Scientist: The surface our nanobody is modelled against is a patch of helices and adjoining loops on a bacterial ketopantoate reductase family protein.

The target sequence is: MVNVGINQTSAILRAPYNVFQSVPSSYEWAEATMREVVALSQKIGANLTEEDVASFRPILHNMSPNGKTSMLQDVEAGRKTEVEYLAGTVIELGKKYGVSTPINEQLYKIIRIMEDMKTH

The starting nanobody is: QVQLVESGGGLVQPGRSLRLSCAASGYDFKDELMAWYRQAPGKQRELVASILEDIIIRYADSVKGRFTISRDNGKNTVYLQMNSLKPEDTAVYYCNVKEEDYWGQGTQVTVSS

Predicted complex (target, then binder):
């Protein structure tokens, strides 16, 4: 869940952890992305909750401000990312269980565009 | 015939690590909610961790930050990495496919000095 929210948002923003620590709307976007996973988990019976989303705030505030997610590092290196196993999986499961995943759909599109720009 | 086989249990000292494995056969669990449960003597079986894909992961509060659940779909196997083990982690650990209610035979973990 946290990698779905933080890694993908950091990749499209080109944002080290300090952006999430200092720009509330960046973290609010990541949380909104994670809430799609929460909704999906409720349909599946995994029963993640808003408390699980909130549990990552103190962890994130303790991370190195100049640190980068693995997905941001992949983007910067021109490598393929793991977007298929993050947003791609959320979208696939959303279709299977009838859960709307619009934020992950946009993240998927943006990250795929970024990847394809590198191969040209 | 579906089989779930747990392995990797044993006797270890507090603060040490173990890695449990659950190998599934006769069933492809890549789209299933997989779980580790544990049962200590005289206690009810409790959820330790669950995983669906690599994105829907839940832990019991008592193991958060110490245990990590993972899966390898190529090997049809689910893992439980148990770090910083405590005596209260002593139990039989069971692998489960939640929707099909399949269970393994369990593997014993004993944490004692």
């Amino acid at each position: 869940m946290v990698n779905v929210g933080i890694n993908q948002t950091s990749a499209i923003l080109r944002a080290p952890y300090n952006v999430f620590q200092s720009v509330p709307s960046s973290y609010e976007w990541a949380e909104a992305t994670m809430r799609e996973v929460v909704a999906l988990s409720q349909k599946i019976g995994a029963n993640l909750t808003e408390e699980d989303v909130a549990s990552f705030r103190p962890i994130l505030h303790n991370m190195s401000p100049n640190g980068k997610t693995s997905m941001l590092q992949d983007v910067e290196a021109g490598r393929k990312t793991e977007v298929e196993y993050l947003a791609g999986t959320v979208i696939e499961l959303g279709k299977k269980y009838g859960v709307s995943t619009p934020i992950n759909e946009q993240l998927y599109k943006i990250i795929r565009i970024m990847e394809d720009m590198k191969t040209h | 015939q579906v089989q779930l086989v747990e392995s990797g249990g044993g006797l270890v000292q507090p603060g040490r690590s173990l890695r449990l494995s659950c190998a599934a056969s006769g069933y492809d669990f890549k789209d299933e909610l997989m779980a580790w449960y544990r049962q200590a003597p005289g206690k009810q079986r409790e959820l330790v961790a669950s995983i669906l894909e690599d994105i829907i992961i839940r832990y019991a509060d008592s193991v958060k930050g110490r245990f990590t659940i993972s899966r390898d779909n190529g090997k049809n196997t689910v893992y439980l990495q148990m770090n910083s083990l405590k005596p209260e982690d002593t139990a039989v650990y069971y692998c489960n496919v939640k929707e099909e209610d399949y269970w393994g035979q369990g593997t014993q973990v004993t944490v004692s000095s």

How should we read the changes made to it?

Colleague: Every structure and effect here comes from a prediction model, and no binding has been measured. Each step makes a substitution in the nanobody and compares it with the parent, the best design so far. Numbering runs sequentially along each chain, with no antibody scheme.

Scientist: The first step changes glutamate 100 to arginine, in the CDR3 loop. What does Glu100 touch?

Colleague: We can't say, because the starting nanobody has no reliable position on the target. Predicted binding is about the same after the charge reversal, and the position stays uncertain. We keep the parent.

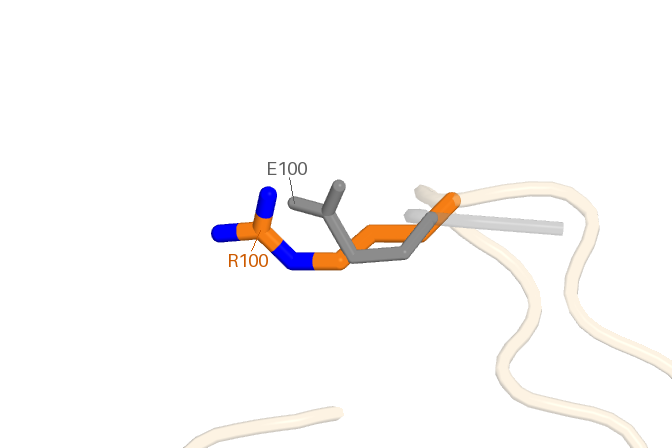
Glutamate 100 to arginine, with no target residue near enough to draw; close-ups show the old side chain in gray, the new in orange and target residues in blue. These views use one predicted model apiece and draw its polar contacts as dashes; the text follows the consensus of the predictions, so the two can differ.

Scientist: What about glutamate 53 to leucine, in CDR2?

Colleague: Glu53 has no known partner either. The variant is predicted to bind worse. Leucine trades a charge for a hydrophobic branch, but with the complex unresolved, I can't tie the loss to a contact.

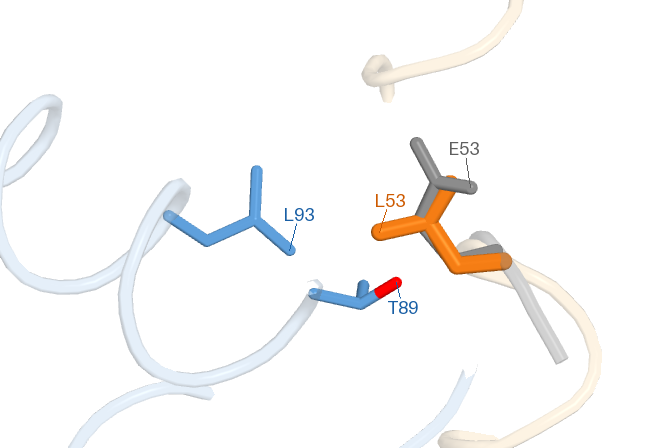
Glutamate 53 to leucine, with target Thr89 and Leu93.

Scientist: Also in CDR2, what does isoleucine 57 to valine do?

Colleague: It removes a carbon from a side chain whose contacts are unknown. Predicted affinity is essentially unchanged, and the nanobody still finds no definite site.

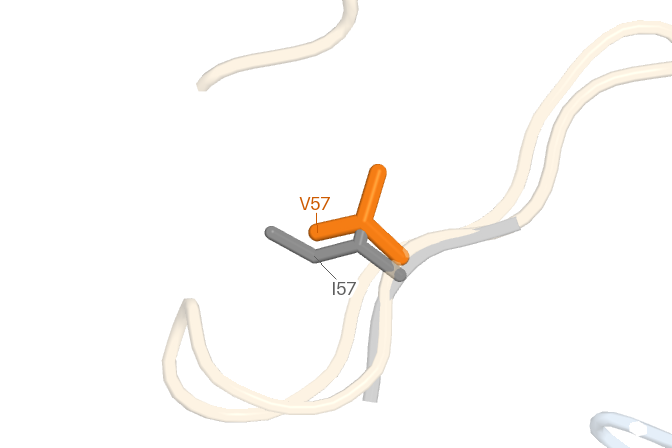
Isoleucine 57 to valine, with no target residue in drawing range.

Scientist: And glutamate 99 to tryptophan, in CDR3?

Colleague: I can't assign Glu99 a partner in this parent. The substitution is computed to be unfavorable. A large aromatic ring offers plenty of surface to bury, yet no dependable binding arrangement emerges.

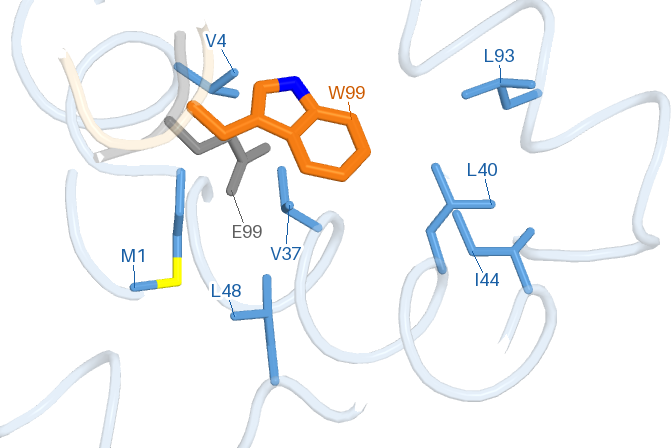
Glutamate 99 to tryptophan, with the old binder laid onto the new pose beside target Met1, Val4, Val37, Leu40, Ile44, Leu48 and Leu93.

Scientist: Suppose we change glutamate 53 to isoleucine.

Colleague: The surroundings of Glu53 remain uncertain. Predicted binding is weaker, and the docking is no clearer. Leucine and isoleucine both lose out here, which may mean the position prefers a polar side chain.

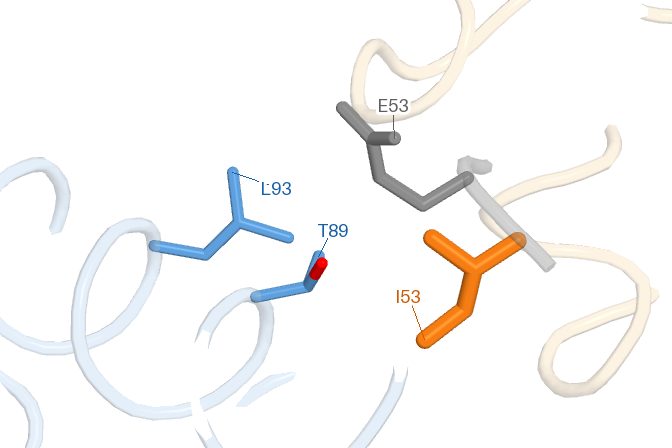
Glutamate 53 to isoleucine, with target Thr89 and Leu93.

Scientist: How does lysine 98 to glutamine fare, in CDR3?

Colleague: Lys98 has no established contact. Replacing its positive charge with a neutral amide makes no real difference to predicted affinity, and the complex stays ill defined.

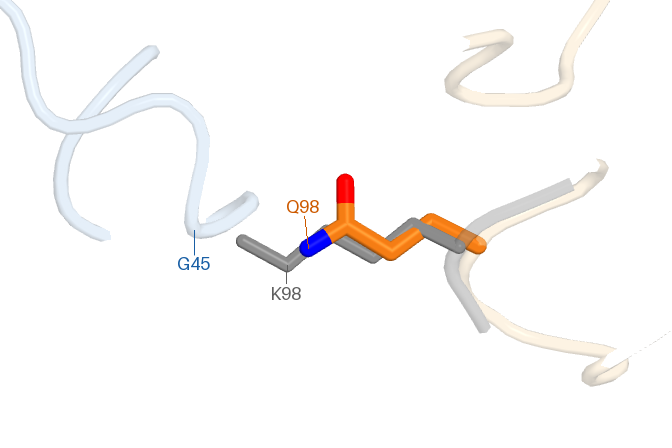
Lysine 98 to glutamine, with target Gly45.

Scientist: Next is isoleucine 55 to leucine, in CDR2.

Colleague: That shifts a branch along a side chain we can't yet place on the target. The variant is predicted to bind worse. Shape may matter here, though there is no trustworthy interface to show how.

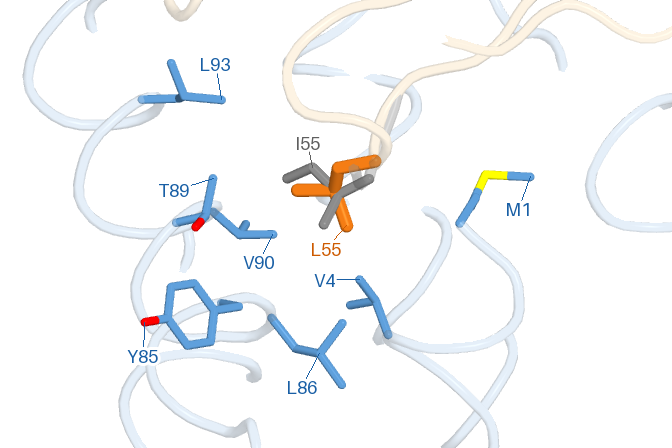
Isoleucine 55 to leucine, with target Met1, Val4, Tyr85, Leu86, Thr89, Val90 and Leu93.

Scientist: What happens in CDR1 with leucine 33 to lysine?

Colleague: What Leu33 touches is unknown in this parent. Predicted affinity is lower with lysine. Burying a charge is costly in general, but this variant is too uncertainly placed to show whether that applies.

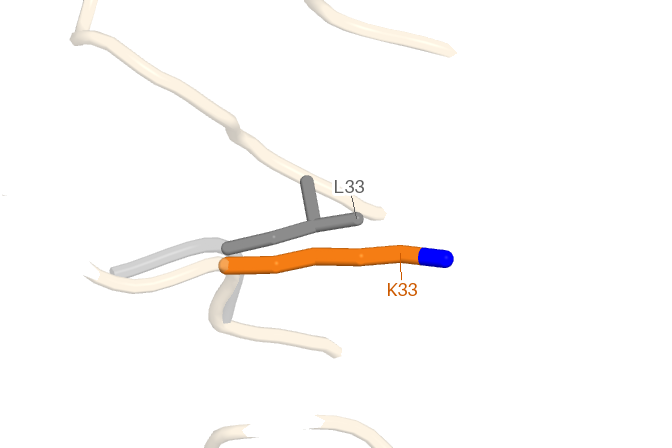
Leucine 33 to lysine, with the old binder laid onto the new pose and no target residue close enough to draw.

Scientist: And isoleucine 57 to methionine?

Colleague: Ile57 still has no identifiable partner. This one is computed to be unfavorable, again without a settled complex. Valine is tolerated and, like isoleucine, branches near the backbone, so that feature may help hold the local shape.

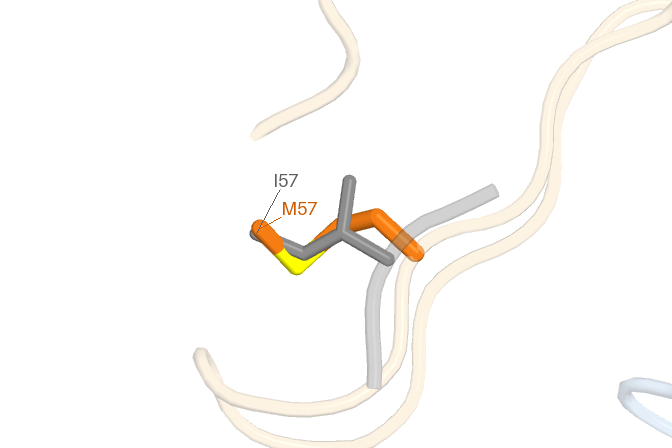
Isoleucine 57 to methionine, with no target residue nearby to draw.

Scientist: What of isoleucine 55 to threonine?

Colleague: The contacts of Ile55 are still undetermined. Predicted binding weakens, and the site stays unclear. Threonine keeps the branching but is smaller and polar. Taken with leucine, this suggests that both the shape and the hydrophobic bulk of isoleucine count.

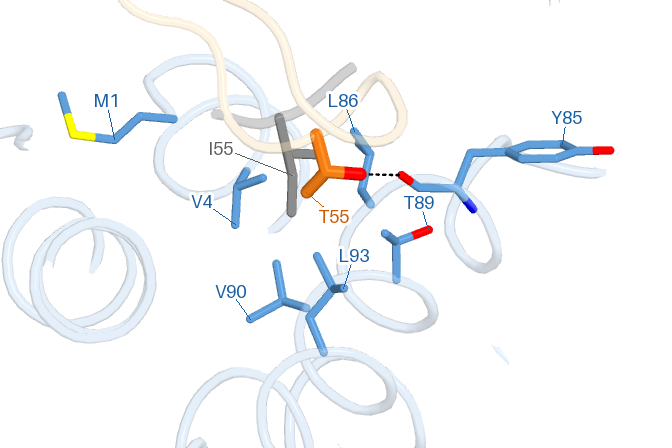
Isoleucine 55 to threonine, with target Met1, Val4, Tyr85, Leu86, Thr89, Val90 and Leu93.

Scientist: Its neighbor changes in this step: isoleucine 56 to methionine.

Colleague: Ile56 likewise has no contacts we can trust. The variant is predicted to bind better, and the nanobody now takes up a definite position. Met56 nestles among target Val37, Leu40, Ser41 and Ile44 on a helix, and Ala46 and Leu48 in the following loop. Its long, flexible side chain probably fits this largely hydrophobic patch more easily than isoleucine does. This becomes the parent.

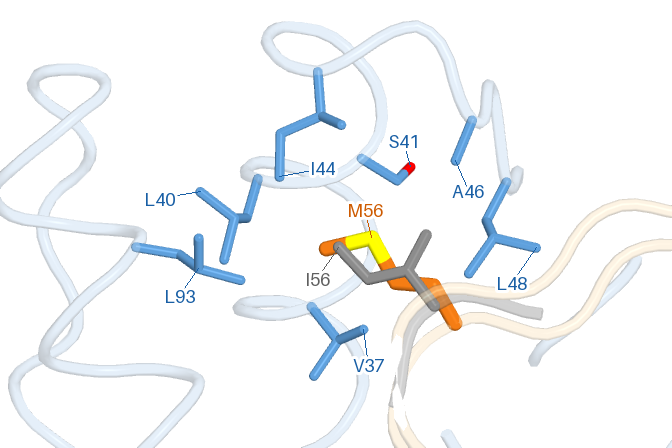
Isoleucine 56 to methionine, with target Val37, Leu40, Ser41, Ile44, Ala46, Leu48 and Leu93.

Scientist: From there, what about arginine 58 to lysine, in CDR2?

Colleague: Arg58 lies against target Asn47 and Leu48. With lysine, predicted affinity is much higher. Lys58 keeps the Leu48 contact, hydrogen bonds to the backbone of Asn47 and forms a salt bridge with target Asp52. Elsewhere, the nanobody's Glu99 gains a salt bridge with target Lys96. The charge is unchanged, so geometry is the likely reason: lysine's compact tip may fit where arginine's broad one cannot. Lys58 joins Met56 in the parent.

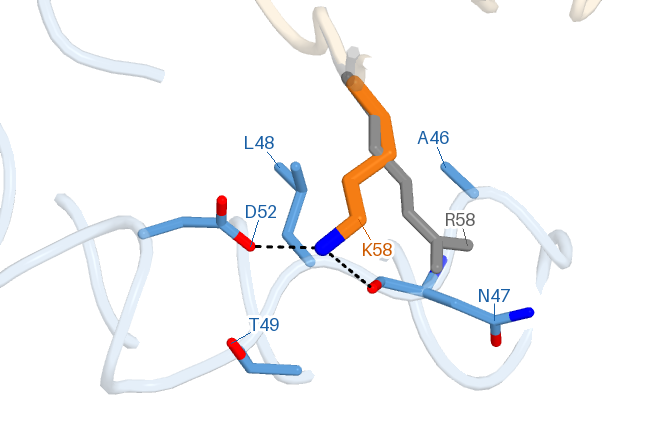
Arginine 58 to lysine, with target Ala46, Asn47, Leu48, Thr49 and Asp52.

Scientist: Now aspartate 54 to tyrosine, in the same loop.

Colleague: Asp54 sits near target Glu82, another negative charge. The substitution is computed to be unfavorable. That pairing disappears, Tyr54 makes a backbone hydrogen bond to target Asn3, and the nanobody's Glu53 and Ile55 come against target Thr89. These contacts don't explain the loss, and Asp54 stays.

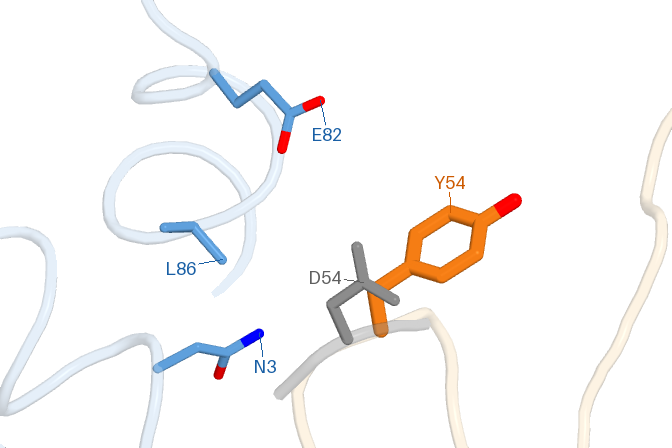
Aspartate 54 to tyrosine, with target Asn3, Glu82 and Leu86.

Scientist: How about leucine 33 to glutamine?

Colleague: In this parent, Leu33 rests on target Ile44 and Ala46. Predicted binding is far weaker. Gln33 only grazes target Gly45 and Ala46, and the interface shifts: the nanobody's Leu52 loses target Leu93, Met56 loses Val37, and Asp31 moves away from Glu92. Its Glu53, Ile55 and Lys64 pick up target Leu93, Thr89 and Ser55, respectively, without making up the difference. Since lysine is also unfavorable, position 33 probably needs a nonpolar side chain.

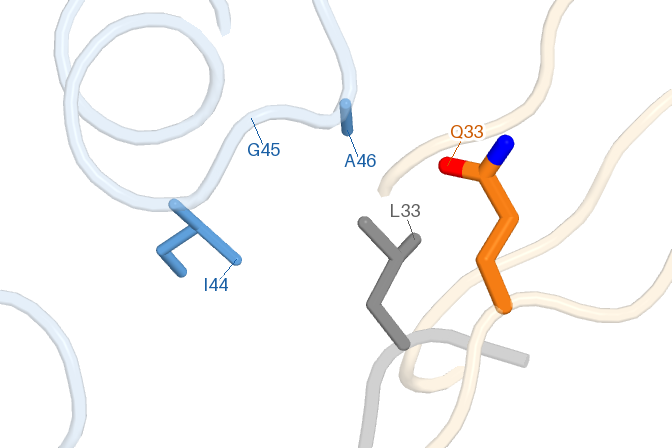
Leucine 33 to glutamine, with target Ile44, Gly45 and Ala46.

Scientist: Also in CDR1, what does aspartate 31 to leucine do?

Colleague: Asp31 is close to the like charge of target Glu92. The variant is predicted to bind better. Leu31 lies against that same glutamate, so it plausibly replaces repulsion with contact along the side chain's carbon atoms. We carry it forward with Met56 and Lys58.

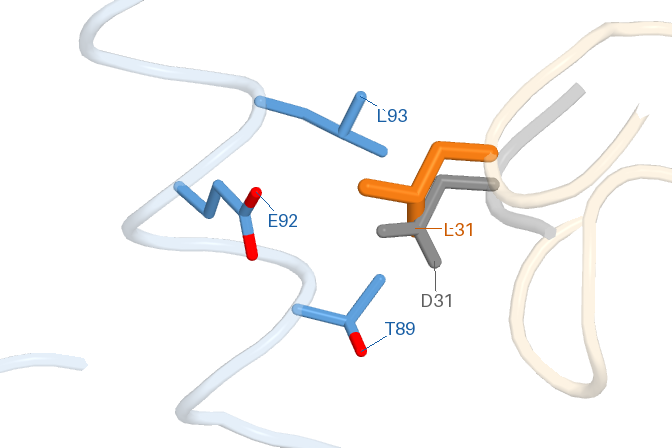
Aspartate 31 to leucine, with target Thr89, Glu92 and Leu93.

Scientist: And leucine 52 to tryptophan, in CDR2?

Colleague: Leu52 touches target Ile44 and Leu93, which lie on separate helices. Predicted affinity is much lower, and the nanobody no longer has a reliable position. The ring is probably too large for the space between them.

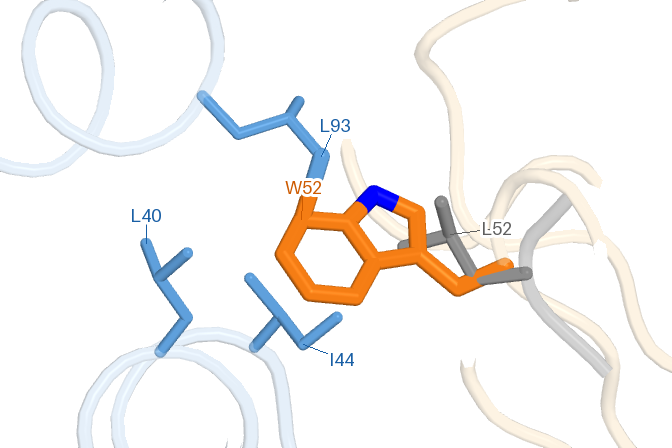
Leucine 52 to tryptophan, with target Leu40, Ile44 and Leu93.

Scientist: What about glutamate 100 to lysine?

Colleague: Glu100 makes no consistent contact with the target in this parent. Predicted binding hardly changes, and Lys100 finds no regular partner either. As with arginine, the charge seems to matter little, presumably because it lies outside the interface. The parent stands.

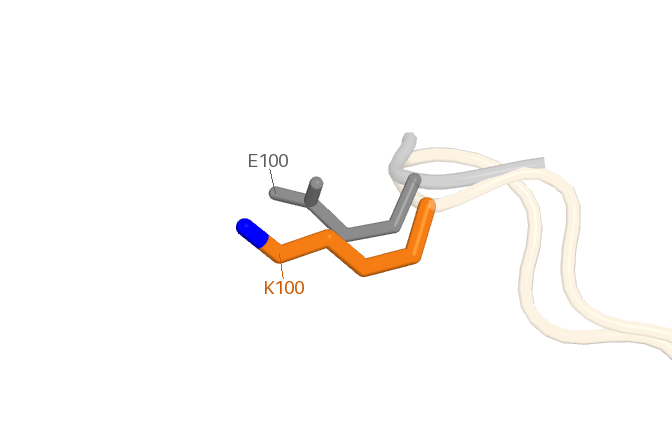
Glutamate 100 to lysine, with no target residue close enough to show.

Scientist: Take lysine 58 to aspartate.

Colleague: Lys58 engages the target's Asn47 backbone, Leu48 and Asp52. The substitution is computed to be strongly unfavorable. Asp58 still touches Leu48, but the hydrogen bond and salt bridge vanish, and its negative charge sits near Asp52. The nanobody's Asp54 also loses a backbone hydrogen bond it makes to target Asn3 in this parent. Turning attraction into repulsion is the likely cause.

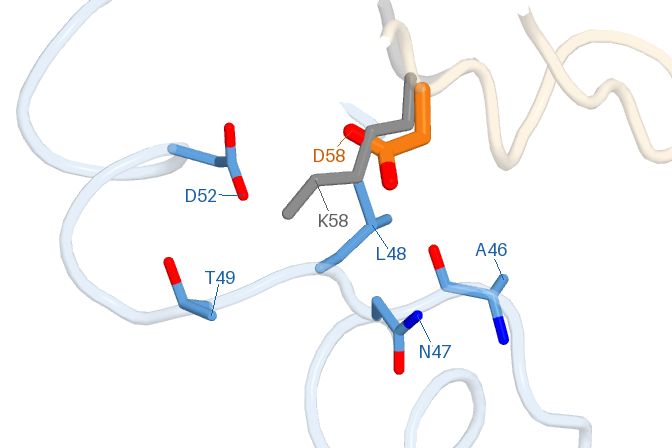
Lysine 58 to aspartate, with target Ala46, Asn47, Leu48, Thr49 and Asp52.

Scientist: And leucine 52 to isoleucine?

Colleague: Leu52 again starts against target Ile44 and Leu93. The variant is predicted to bind worse. Ile52 keeps both partners, while the nanobody's Leu31 gains target Leu93 and Glu53 gains Thr89, so the contacts alone don't account for it. Together with tryptophan, it suggests a site sensitive to shape as well as size.

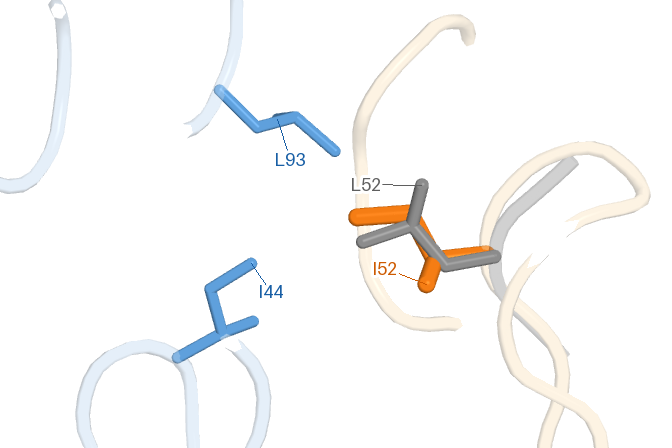
Leucine 52 to isoleucine, with target Ile44 and Leu93.

Scientist: Which design comes out best overall?

Colleague: The one combining isoleucine 56 to methionine, arginine 58 to lysine and aspartate 31 to leucine. It is predicted to bind far better than the start, with a confidently modelled interface.

Its sequence is: QVQLVESGGGLVQPGRSLRLSCAASGYDFKLELMAWYRQAPGKQRELVASILEDIMIKYADSVKGRFTISRDNGKNTVYLQMNSLKPEDTAVYYCNVKEEDYWGQGTQVTVSS

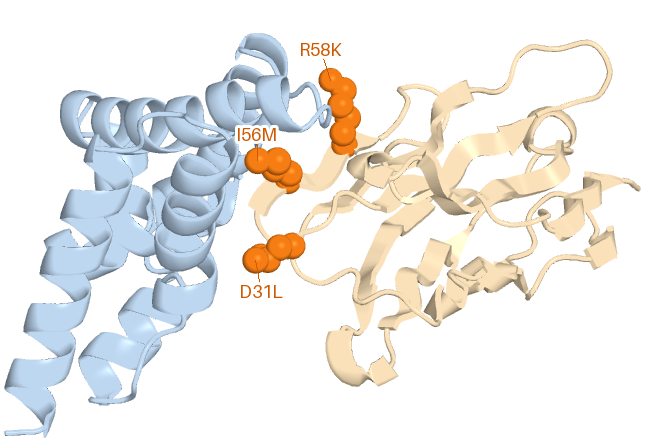
The whole final complex, with the target in pale blue, the binder in pale orange and side chains that differ from the start as orange spheres.

Scientist: So what does this target want from a binder?

Colleague: The predictions favor a closely fitted hydrophobic center, supplied mostly by CDR2. Met56 gives a flexible chain for the patch around target Val37, Leu40, Ile44 and Leu48, and Leu52 spans target Ile44 and Leu93. Ile55 rests on target Val4, Leu86 and Thr89, with a hydrogen bond between its backbone and that of target Met1. From CDR1, nonpolar Leu33 covers target Ile44, Gly45 and Ala46, and uncharged Leu31 meets target Glu92.

Around that center, they favor lysine specifically at 58, reaching target Asp52 and the Asn47 backbone. Glu99 supplies a negative charge for target Lys96 and a hydrogen bond to Tyr97, while Asp54 bonds through its backbone to target Asn3.

They argue against acidic side chains at nanobody positions 31 and 58, polar ones at 33 and 55, and bulky rings at 52, 54 and 99. Hydrophobic replacements at 53 and methionine at 57 are also disfavored, though only on uncertain structures. Even swapping leucine and isoleucine at 52 or 55 lowers predicted affinity, so a side chain there seems to need the matching shape as well as the matching chemistry.